# Designing a small binder against XisI

An aspartate at the end of a strand, just ahead of an acidic loop, marks this site on the XisI protein from a Poribacteria bacterium. Around it lie aromatic and other nonpolar side chains.

Target sequence: MDRQRVVGRDYPSIIKQILTEYSQIKPANGEFEQEVIFDDTGKHYQLLQIGWIEGKKRVFRPVIHIDIKEDRIWIQYDGIEDGVTRELLAAGIPKDKIVLGFHSPSMRKYTEYAVE

Starting binder, 94 residues: SERFLTREEIEQVQAILKREFGERFSDEFWRKARRYIERKAKEEPQTLPELIERQMRFLQQYIEQGPGALFLIRKEDENGRVYYVVKTAAEILQ

Co-folded model of the target and the binder:
């Protein structure tokens, strides 16, 4: 599939596709619901994980939270071990449009992403 | 291409972590953090910016949310089949 033609420059569509794909994953070690919450008006996009690890440890937490602010994509929470930024880059979003919101402003200066 | 973290880069990481975490940065934390970083670098060569993006994010969540912080982890079985698990930060550092 030609990703650059599918995703274009519509950031909300790219983000919703990525989060929806993650929501279809069923982790092998528990009973989980993975729910997406999309607020196109406020430009807030979240993936939640709800359930139980091995029937006994309660899980209720964000997996990913992304905001769009003034044409920048803010990754506010990223609970993917290897990170979600690879998915955004693979969809054609340039690094200077991504802010690592989970880092302090001083720490962002050590990355190749936008500082704000 | 193949790139491993240099001694200078590891020292830069240590300095950044000391500054960001202050009193919460301990010799015990650094020992665990360094072991994790070196393990991830063996799995995939990383530049310092990539390390900040990925591994320092993980270490920050470990410090802020505790050893019980949860992560979604991609795995491959012996046949190359992809599956995912949820594990605590403590389990990942083990």
């Amino acid at each position: 599939m030609d990703r650059q033609r599918v995703v274009g420059r519509d950031y909300p569509s790219i983000i919703k596709q990525i989060l929806t794909e993650y929501s279809q994953i069923k982790p092998a070690n528990g009973e989980f619901e993975q729910e997406v919450i999309f607020d196109d008006t406020g430009k807030h996009y979240q993936l939640l994980q709800i359930g139980w690890i091995e029937g006994k440890k309660r899980v209720f937490r964000p997996v990913i939270h992304i905001d769009i602010k003034e044409d920048r994509i803010w990754i506010q929470y990223d609970g993917i071990e290897d990170g979600v930024t690879r998915e955004l880059l693979a969809a054609g979003i340039p690094k200077d449009k991504i802010v690592l919101g989970f880092h302090s402003p001083s720490m962002r200066k050590y990355t190749e992403y936008a500082v704000e | 291409s193949e790139r491993f973290l240099t001694r200078e880069e590891i020292e830069q990481v240590q300095a950044i972590l000391k500054r960001e975490f202050g009193e919460r940065f301990s010799d015990e934390f650094w020992r665990k953090a360094r072991r994790y970083i070196e393990r991830k670098a063996k799995e995939e060569p990383q530049t310092l910016p990539e390390l900040i993006e990925r591994q320092m994010r993980f270490l920050q969540q470990y410090i802020e949310q505790g050893p019980g912080a949860l992560f979604l982890i991609r795995k491959e079985d012996e046949n190359g089949r992809v599956y995912y698990v949820v594990k605590t930060a403590a389990e990942i550092l083990q």

The structures and binding changes described here all come from calculation, with no measurement to confirm them. Each round makes changes to the binder and compares the product with the baseline, the best design so far.

## Round 1: What do Arg57His and Thr88Gln do?

Arg57, in the binder's third helix, forms a salt bridge with target Asp78 and hydrogen-bonds to the backbone of Asp78, Ile80 and Glu81. Thr88 only grazes the target.

Result: Predicted binding is reduced. His57 keeps the bonds to Ile80 and Glu81 but loses those to Asp78, while Gln88 stays peripheral. A shorter, mostly neutral side chain probably suits this acidic spot less well.

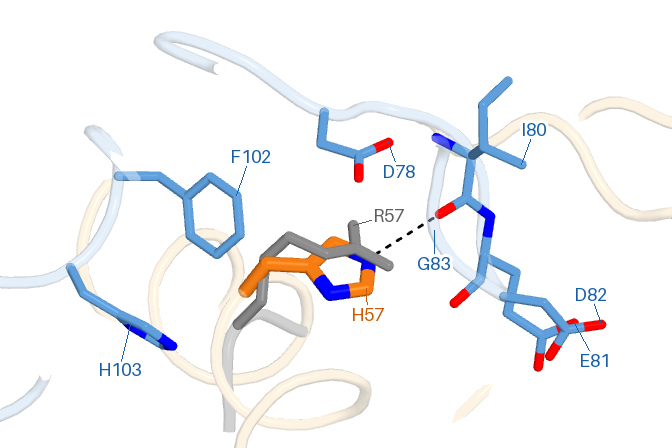
Arg57His near target Asp78, Ile80 and Glu81, with the old side chain gray, the new one orange and target residues blue. These views use one predicted model apiece and draw its polar contacts as dashes; some don't hold up in repeat predictions, and the text doesn't count them.

## Round 2: How do Arg57Glu and Gln60Met fare?

Besides its polar bonds, Arg57 rests against target Phe102, whose backbone accepts a hydrogen bond from binder Gln60.

Result: The pair comes out behind in the prediction. Glu57 puts negative charge beside Asp78, a likely repulsion. Met60 trades its hydrogen bond for contact with target His103 and Met107.

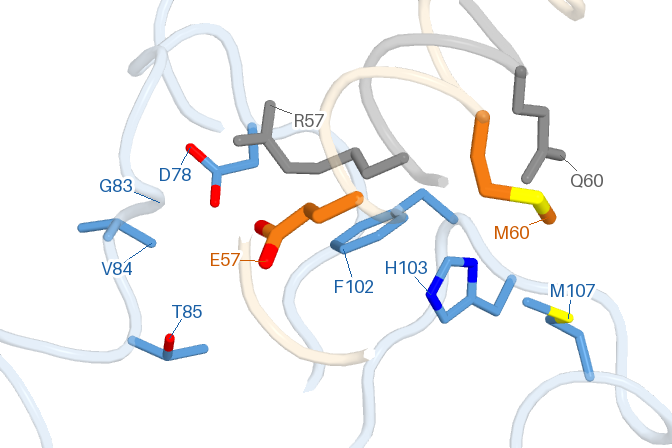
Arg57Glu and Gln60Met near target Asp78, Phe102, His103 and Met107.

## Round 3: What follows from Glu44Tyr and Leu72Arg?

Binder Glu44, in a loop, pairs with target Arg86. Leu72, in the first strand, touches target Pro27 and Ile80 and makes backbone hydrogen bonds with Gly79 and Glu81.

Result: Predicted binding is essentially unchanged. Tyr44 finds no lasting partner. Arg72 preserves the backbone pairing and adds hydrogen bonds to target Tyr22, Ile25 and Gln34, possibly offsetting the lost salt bridge.

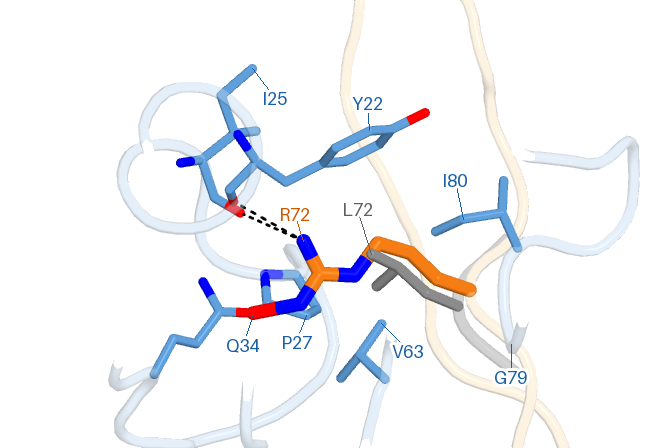
Leu72Arg among target Tyr22, Ile25, Gln34 and Ile80.

## Round 4: What about Leu70Ala with Tyr84Trp?

Binder Leu70 lies against target Val59 and Arg61. Tyr84, in the second strand, touches target Ile25 and pairs its backbone with Ala28.

Result: The calculation shows no clear preference. Ala70 retains only its packing on Arg61, whereas Trp84 reaches target Tyr22 and Ile80 as well. Loss and gain may cancel.

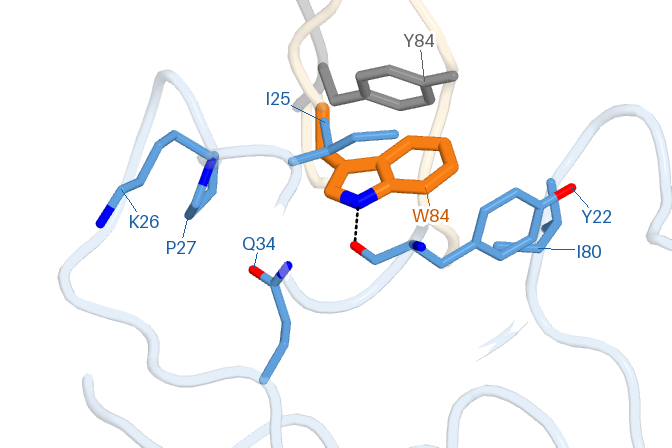
Tyr84Trp beside target Tyr22, Ile25 and Ile80.

## Round 5: Where do Glu53Ile and Phe71Leu lead?

Glu53, in the binder's third helix, hydrogen-bonds to target Thr85 and Tyr113 and touches Leu100. Binder Phe71 covers target Gly79.

Result: These changes are disfavored by the calculation. Ile53 packs against Leu100, Thr111 and Tyr113 but cannot make the side-chain hydrogen bonds, and Leu71 shifts to Glu81. Either loss could be responsible.

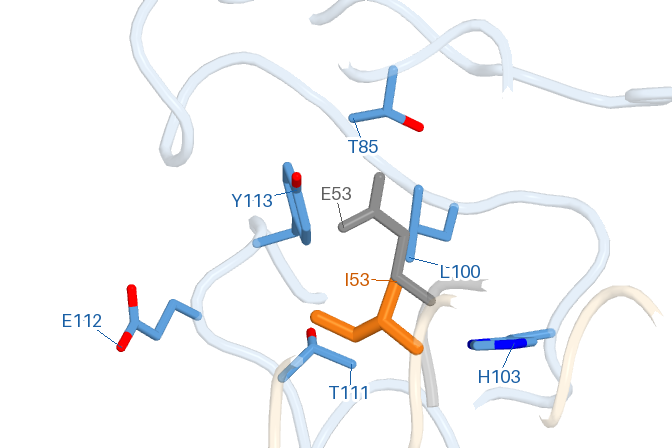
Glu53Ile near target Thr85, Leu100 and Tyr113.

## Round 6: What happens with Glu53Lys and Phe71Pro?

The same binder positions change, starting again from Glu53's hydrogen bonds and Phe71's contact with target Gly79.

Result: Predicted binding is sharply reduced. Lys53 also lacks the bonds to Thr85 and Tyr113, and Pro71 hardly reaches the target. Proline may additionally distort the strand next to its paired backbone.

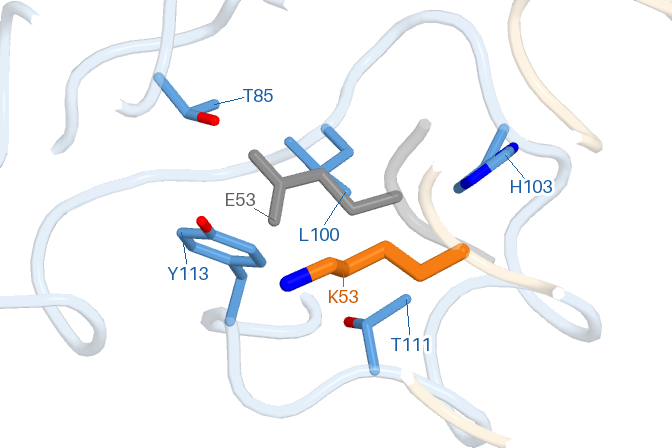
Glu53Lys near target Thr85, Leu100 and Tyr113.

## Round 7: How do Arg54Glu and Val86Phe compare?

Binder Arg54 sits near the like-charged target Arg86. In the binder's second strand, Val86 touches target Pro27 and Phe32, and its backbone bonds to Asn29.

Result: The design comes out behind in the prediction. Glu54 gains a salt bridge with Arg86, and Phe86 extends to target Gln49. These gains do not explain the decline, though binder Ile52 loses contacts elsewhere.

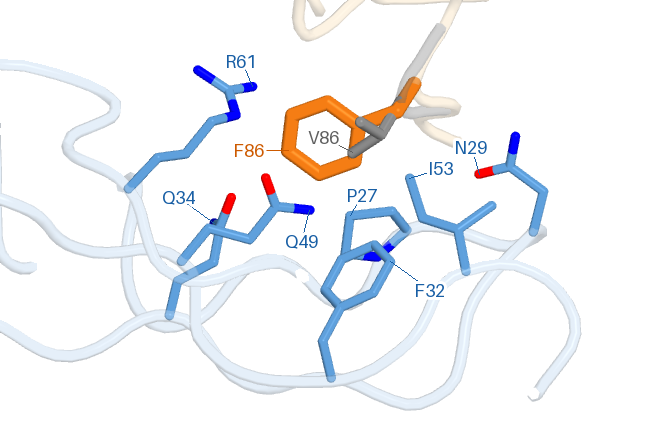
Val86Phe beside target Pro27, Phe32 and Gln49.

## Round 8: What is the effect of Lys40Leu and Gln65Gly?

Lys40, in the binder's second helix, forms salt bridges with target Glu81 and Asp82. Binder Gln65 packs against and hydrogen-bonds to target Tyr77.

Result: The calculation strongly disfavors this pair. Leu40 merely brushes Glu81, and Gly65 has no stable contact. Removing both sets of polar interactions probably explains the drop, in unknown shares.

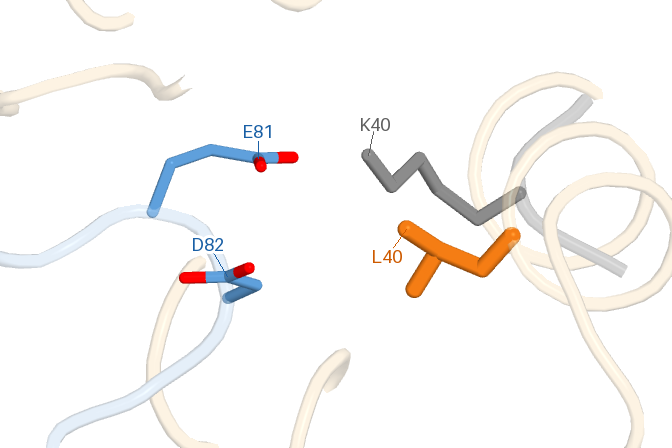
Lys40Leu near target Glu81 and Asp82.

## Round 9: What comes of Pro49Asn and Gln60His?

Pro49, early in the binder's third helix, rests on target Thr111 and Glu112. Binder Gln60 bonds to the backbone of target Phe102.

Result: Predicted binding is reduced. Asn49 loses steady contact and His60 only skims Phe102, which likely loosens the helix's hold.

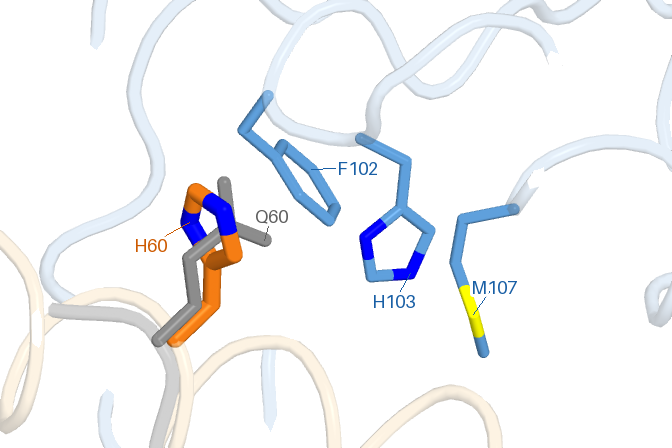
Gln60His near target Phe102 and His103.

## Round 10: How does Arg54Glu fare with Arg57Tyr?

Binder Arg54 faces target Arg86, while Arg57 engages target Asp78 and the neighboring loop backbone.

Result: This combination comes out far behind in the prediction. Glu54 again pairs with Arg86. Tyr57 packs broadly and hydrogen-bonds to Asp78, but gives up the salt bridge and the bonds to the loop backbone. Extra packing seems a poor substitute for arginine's polar network.

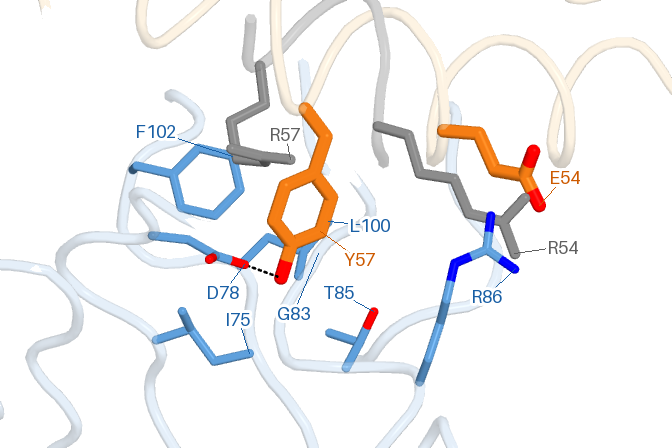
Arg57Tyr and Arg54Glu near target Asp78, Arg86 and Phe102.

## Round 11: What do Leu70Ile and Leu72Glu bring?

These leucines in the binder's first strand touch target Val59 and Arg61, and Pro27 and Ile80, respectively.

Result: Predicted binding holds about level. Ile70 stays on Arg61, and Glu72 hydrogen-bonds to target Gln49 with its backbone pairing intact. Position 72 accepts either charge, suggesting that its backbone matters most.

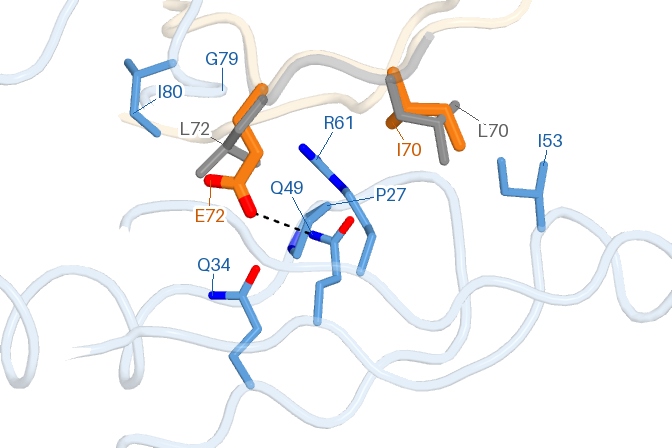
Leu72Glu and Leu70Ile near target Gln49, Arg61 and Ile80.

## Round 12: What about Val85Glu with Val86Tyr?

Binder Val85 touches target Asn29, and Val86 lies against target Pro27 and Phe32.

Result: The pair roughly ties with the baseline in the prediction. Glu85 still touches Asn29, and Tyr86 keeps valine's contacts while hydrogen-bonding to target Gln49. There appears to be room for a ring here.

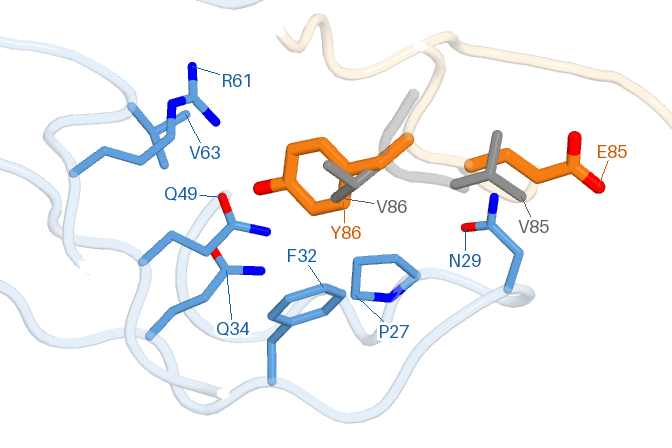
Val86Tyr and Val85Glu near target Asn29, Phe32 and Gln49.

## Round 13: Where do Arg54Tyr and Leu72Val lead?

Binder Arg54 lies close to target Arg86, and Leu72 contacts target Pro27 and Ile80.

Result: Predicted binding is about the same. Tyr54 settles against target Asp82 and Gly83, and Val72 keeps Ile80 and the backbone pairing. Binder Arg57 loses its salt bridge here, so that bond alone may not be decisive.

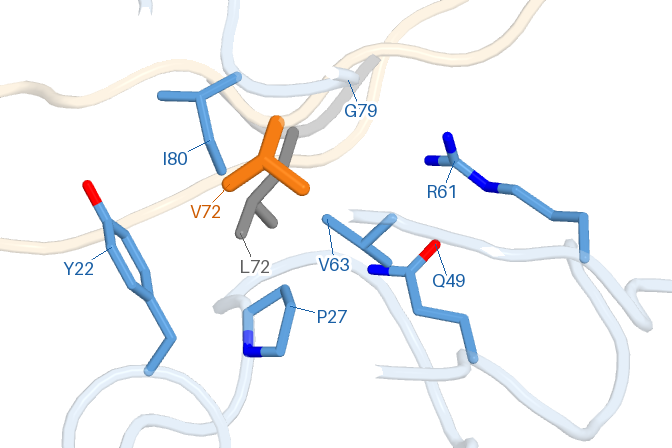
Leu72Val near target Pro27, Gly79 and Ile80.

## Round 14: What follows from Gln65Leu and Val86Ser?

Binder Gln65 hydrogen-bonds to target Tyr77, while Val86 supplies nonpolar contact with target Pro27 and Phe32.

Result: The changes are disfavored by the calculation. Leu65 touches Tyr77 without the hydrogen bond. Ser86 bonds to target Gln49 but leaves Pro27 and Phe32. Both losses are plausible causes.

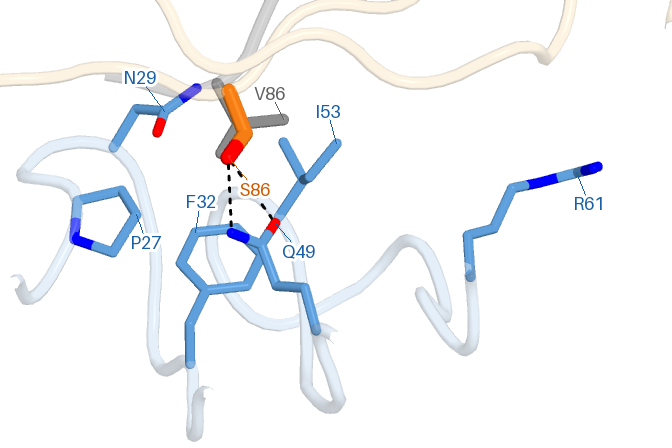
Val86Ser near target Pro27, Phe32 and Gln49.

## Round 15: What do Ile73Lys and Tyr84Leu do?

Ile73, in the binder's first strand, touches target Glu81. Binder Tyr84 lies against target Ile25.

Result: Predicted binding is improved, and both changes enter the baseline. Lys73 keeps the Glu81 contact and forms a salt bridge with Asp82, which binder Lys40 releases. Leu84 packs against target Tyr22, Ile25 and Pro27. Charge matching and nonpolar fit may each contribute.

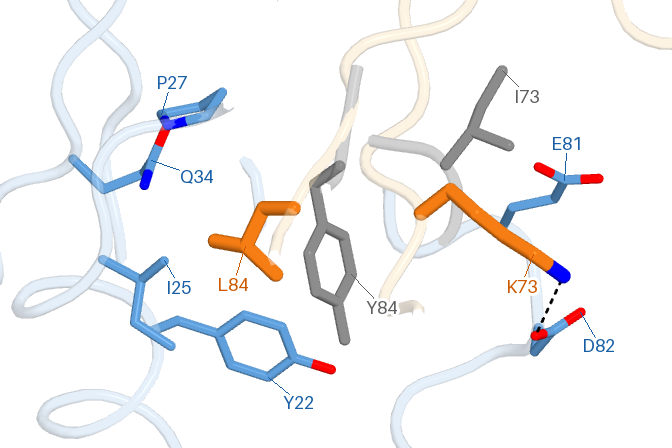
Tyr84Leu and Ile73Lys near target Tyr22, Ile25, Pro27, Glu81 and Asp82.

## Round 16: How do Glu50Gln and Met56Gly fare?

In the current baseline's third helix, Glu50 pairs with target Lys95 but also sits near acidic Glu112. Met56 touches target His103 and Met107.

Result: The design comes out ahead in the prediction and becomes the baseline. Neither new residue makes much contact, but binder Leu17 and Phe21 now reach Met107. Removing methionine may let the first helix move in, and neutral Gln50 may relieve repulsion.

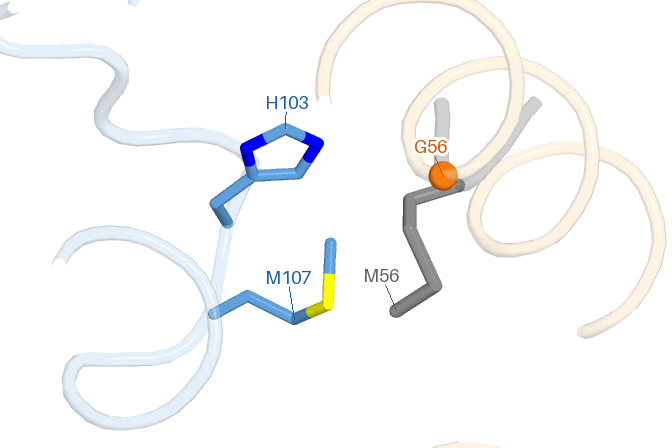
Met56Gly near target His103 and Met107.

## Round 17: What happens with Thr47Val and Leu84Ala?

Thr47, in a binder loop, hydrogen-bonds to target Glu112. Binder Leu84 contacts target Tyr22, Ile25 and Pro27.

Result: Predicted binding is largely unchanged, so the baseline stays. Val47 loses steady contact, and Ala84 retains only the backbone pairing with target Ala28. Side-chain packing at 84 therefore seems dispensable.

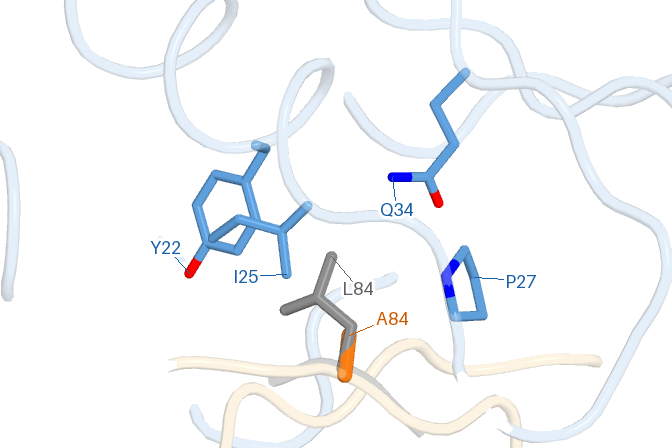
Leu84Ala near target Tyr22, Ile25 and Pro27.

## Which design comes out best?

The round 16 design, carrying Glu50Gln, Met56Gly, Ile73Lys and Tyr84Leu, is far ahead of the start in predicted binding.

Final sequence: SERFLTREEIEQVQAILKREFGERFSDEFWRKARRYIERKAKEEPQTLPQLIERQGRFLQQYIEQGPGALFLKRKEDENGRVYLVVKTAAEILQ

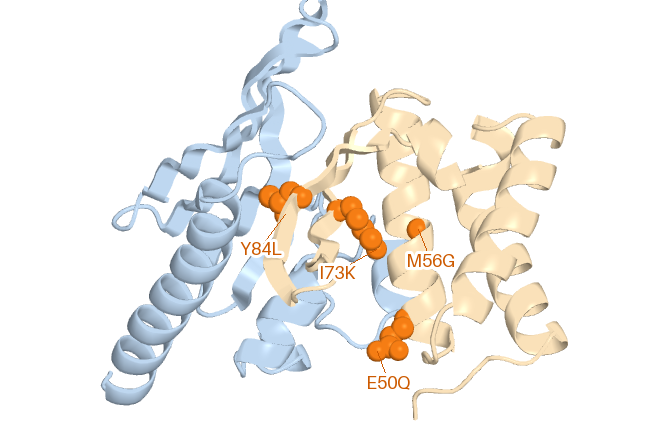
The final complex, with the target pale blue, the binder pale orange and the changed side chains as orange spheres.

## What does this target want from a binder?

Because changes come in pairs, individual preferences remain inferences. The predictions favor positive charge toward the target's acidic stretch: binder Arg57 at Asp78 and the loop backbone, and Lys73 at Asp82. They also favor backbone pairing through binder positions 72 and 84, where varied side chains are tolerated.

Nonpolar contact from binder position 86 appears to suit target Pro27 and Phe32. Glycine at 56, together with neutral Gln50, is favored, perhaps by opening target Met107 to the first helix.

The calculations favor keeping binder Lys40, Pro49, Glu53, Gln60, Gln65 and Phe71. They argue against replacing Arg57, putting proline in the first strand, or assuming that an added salt bridge, such as Glu54's, will help.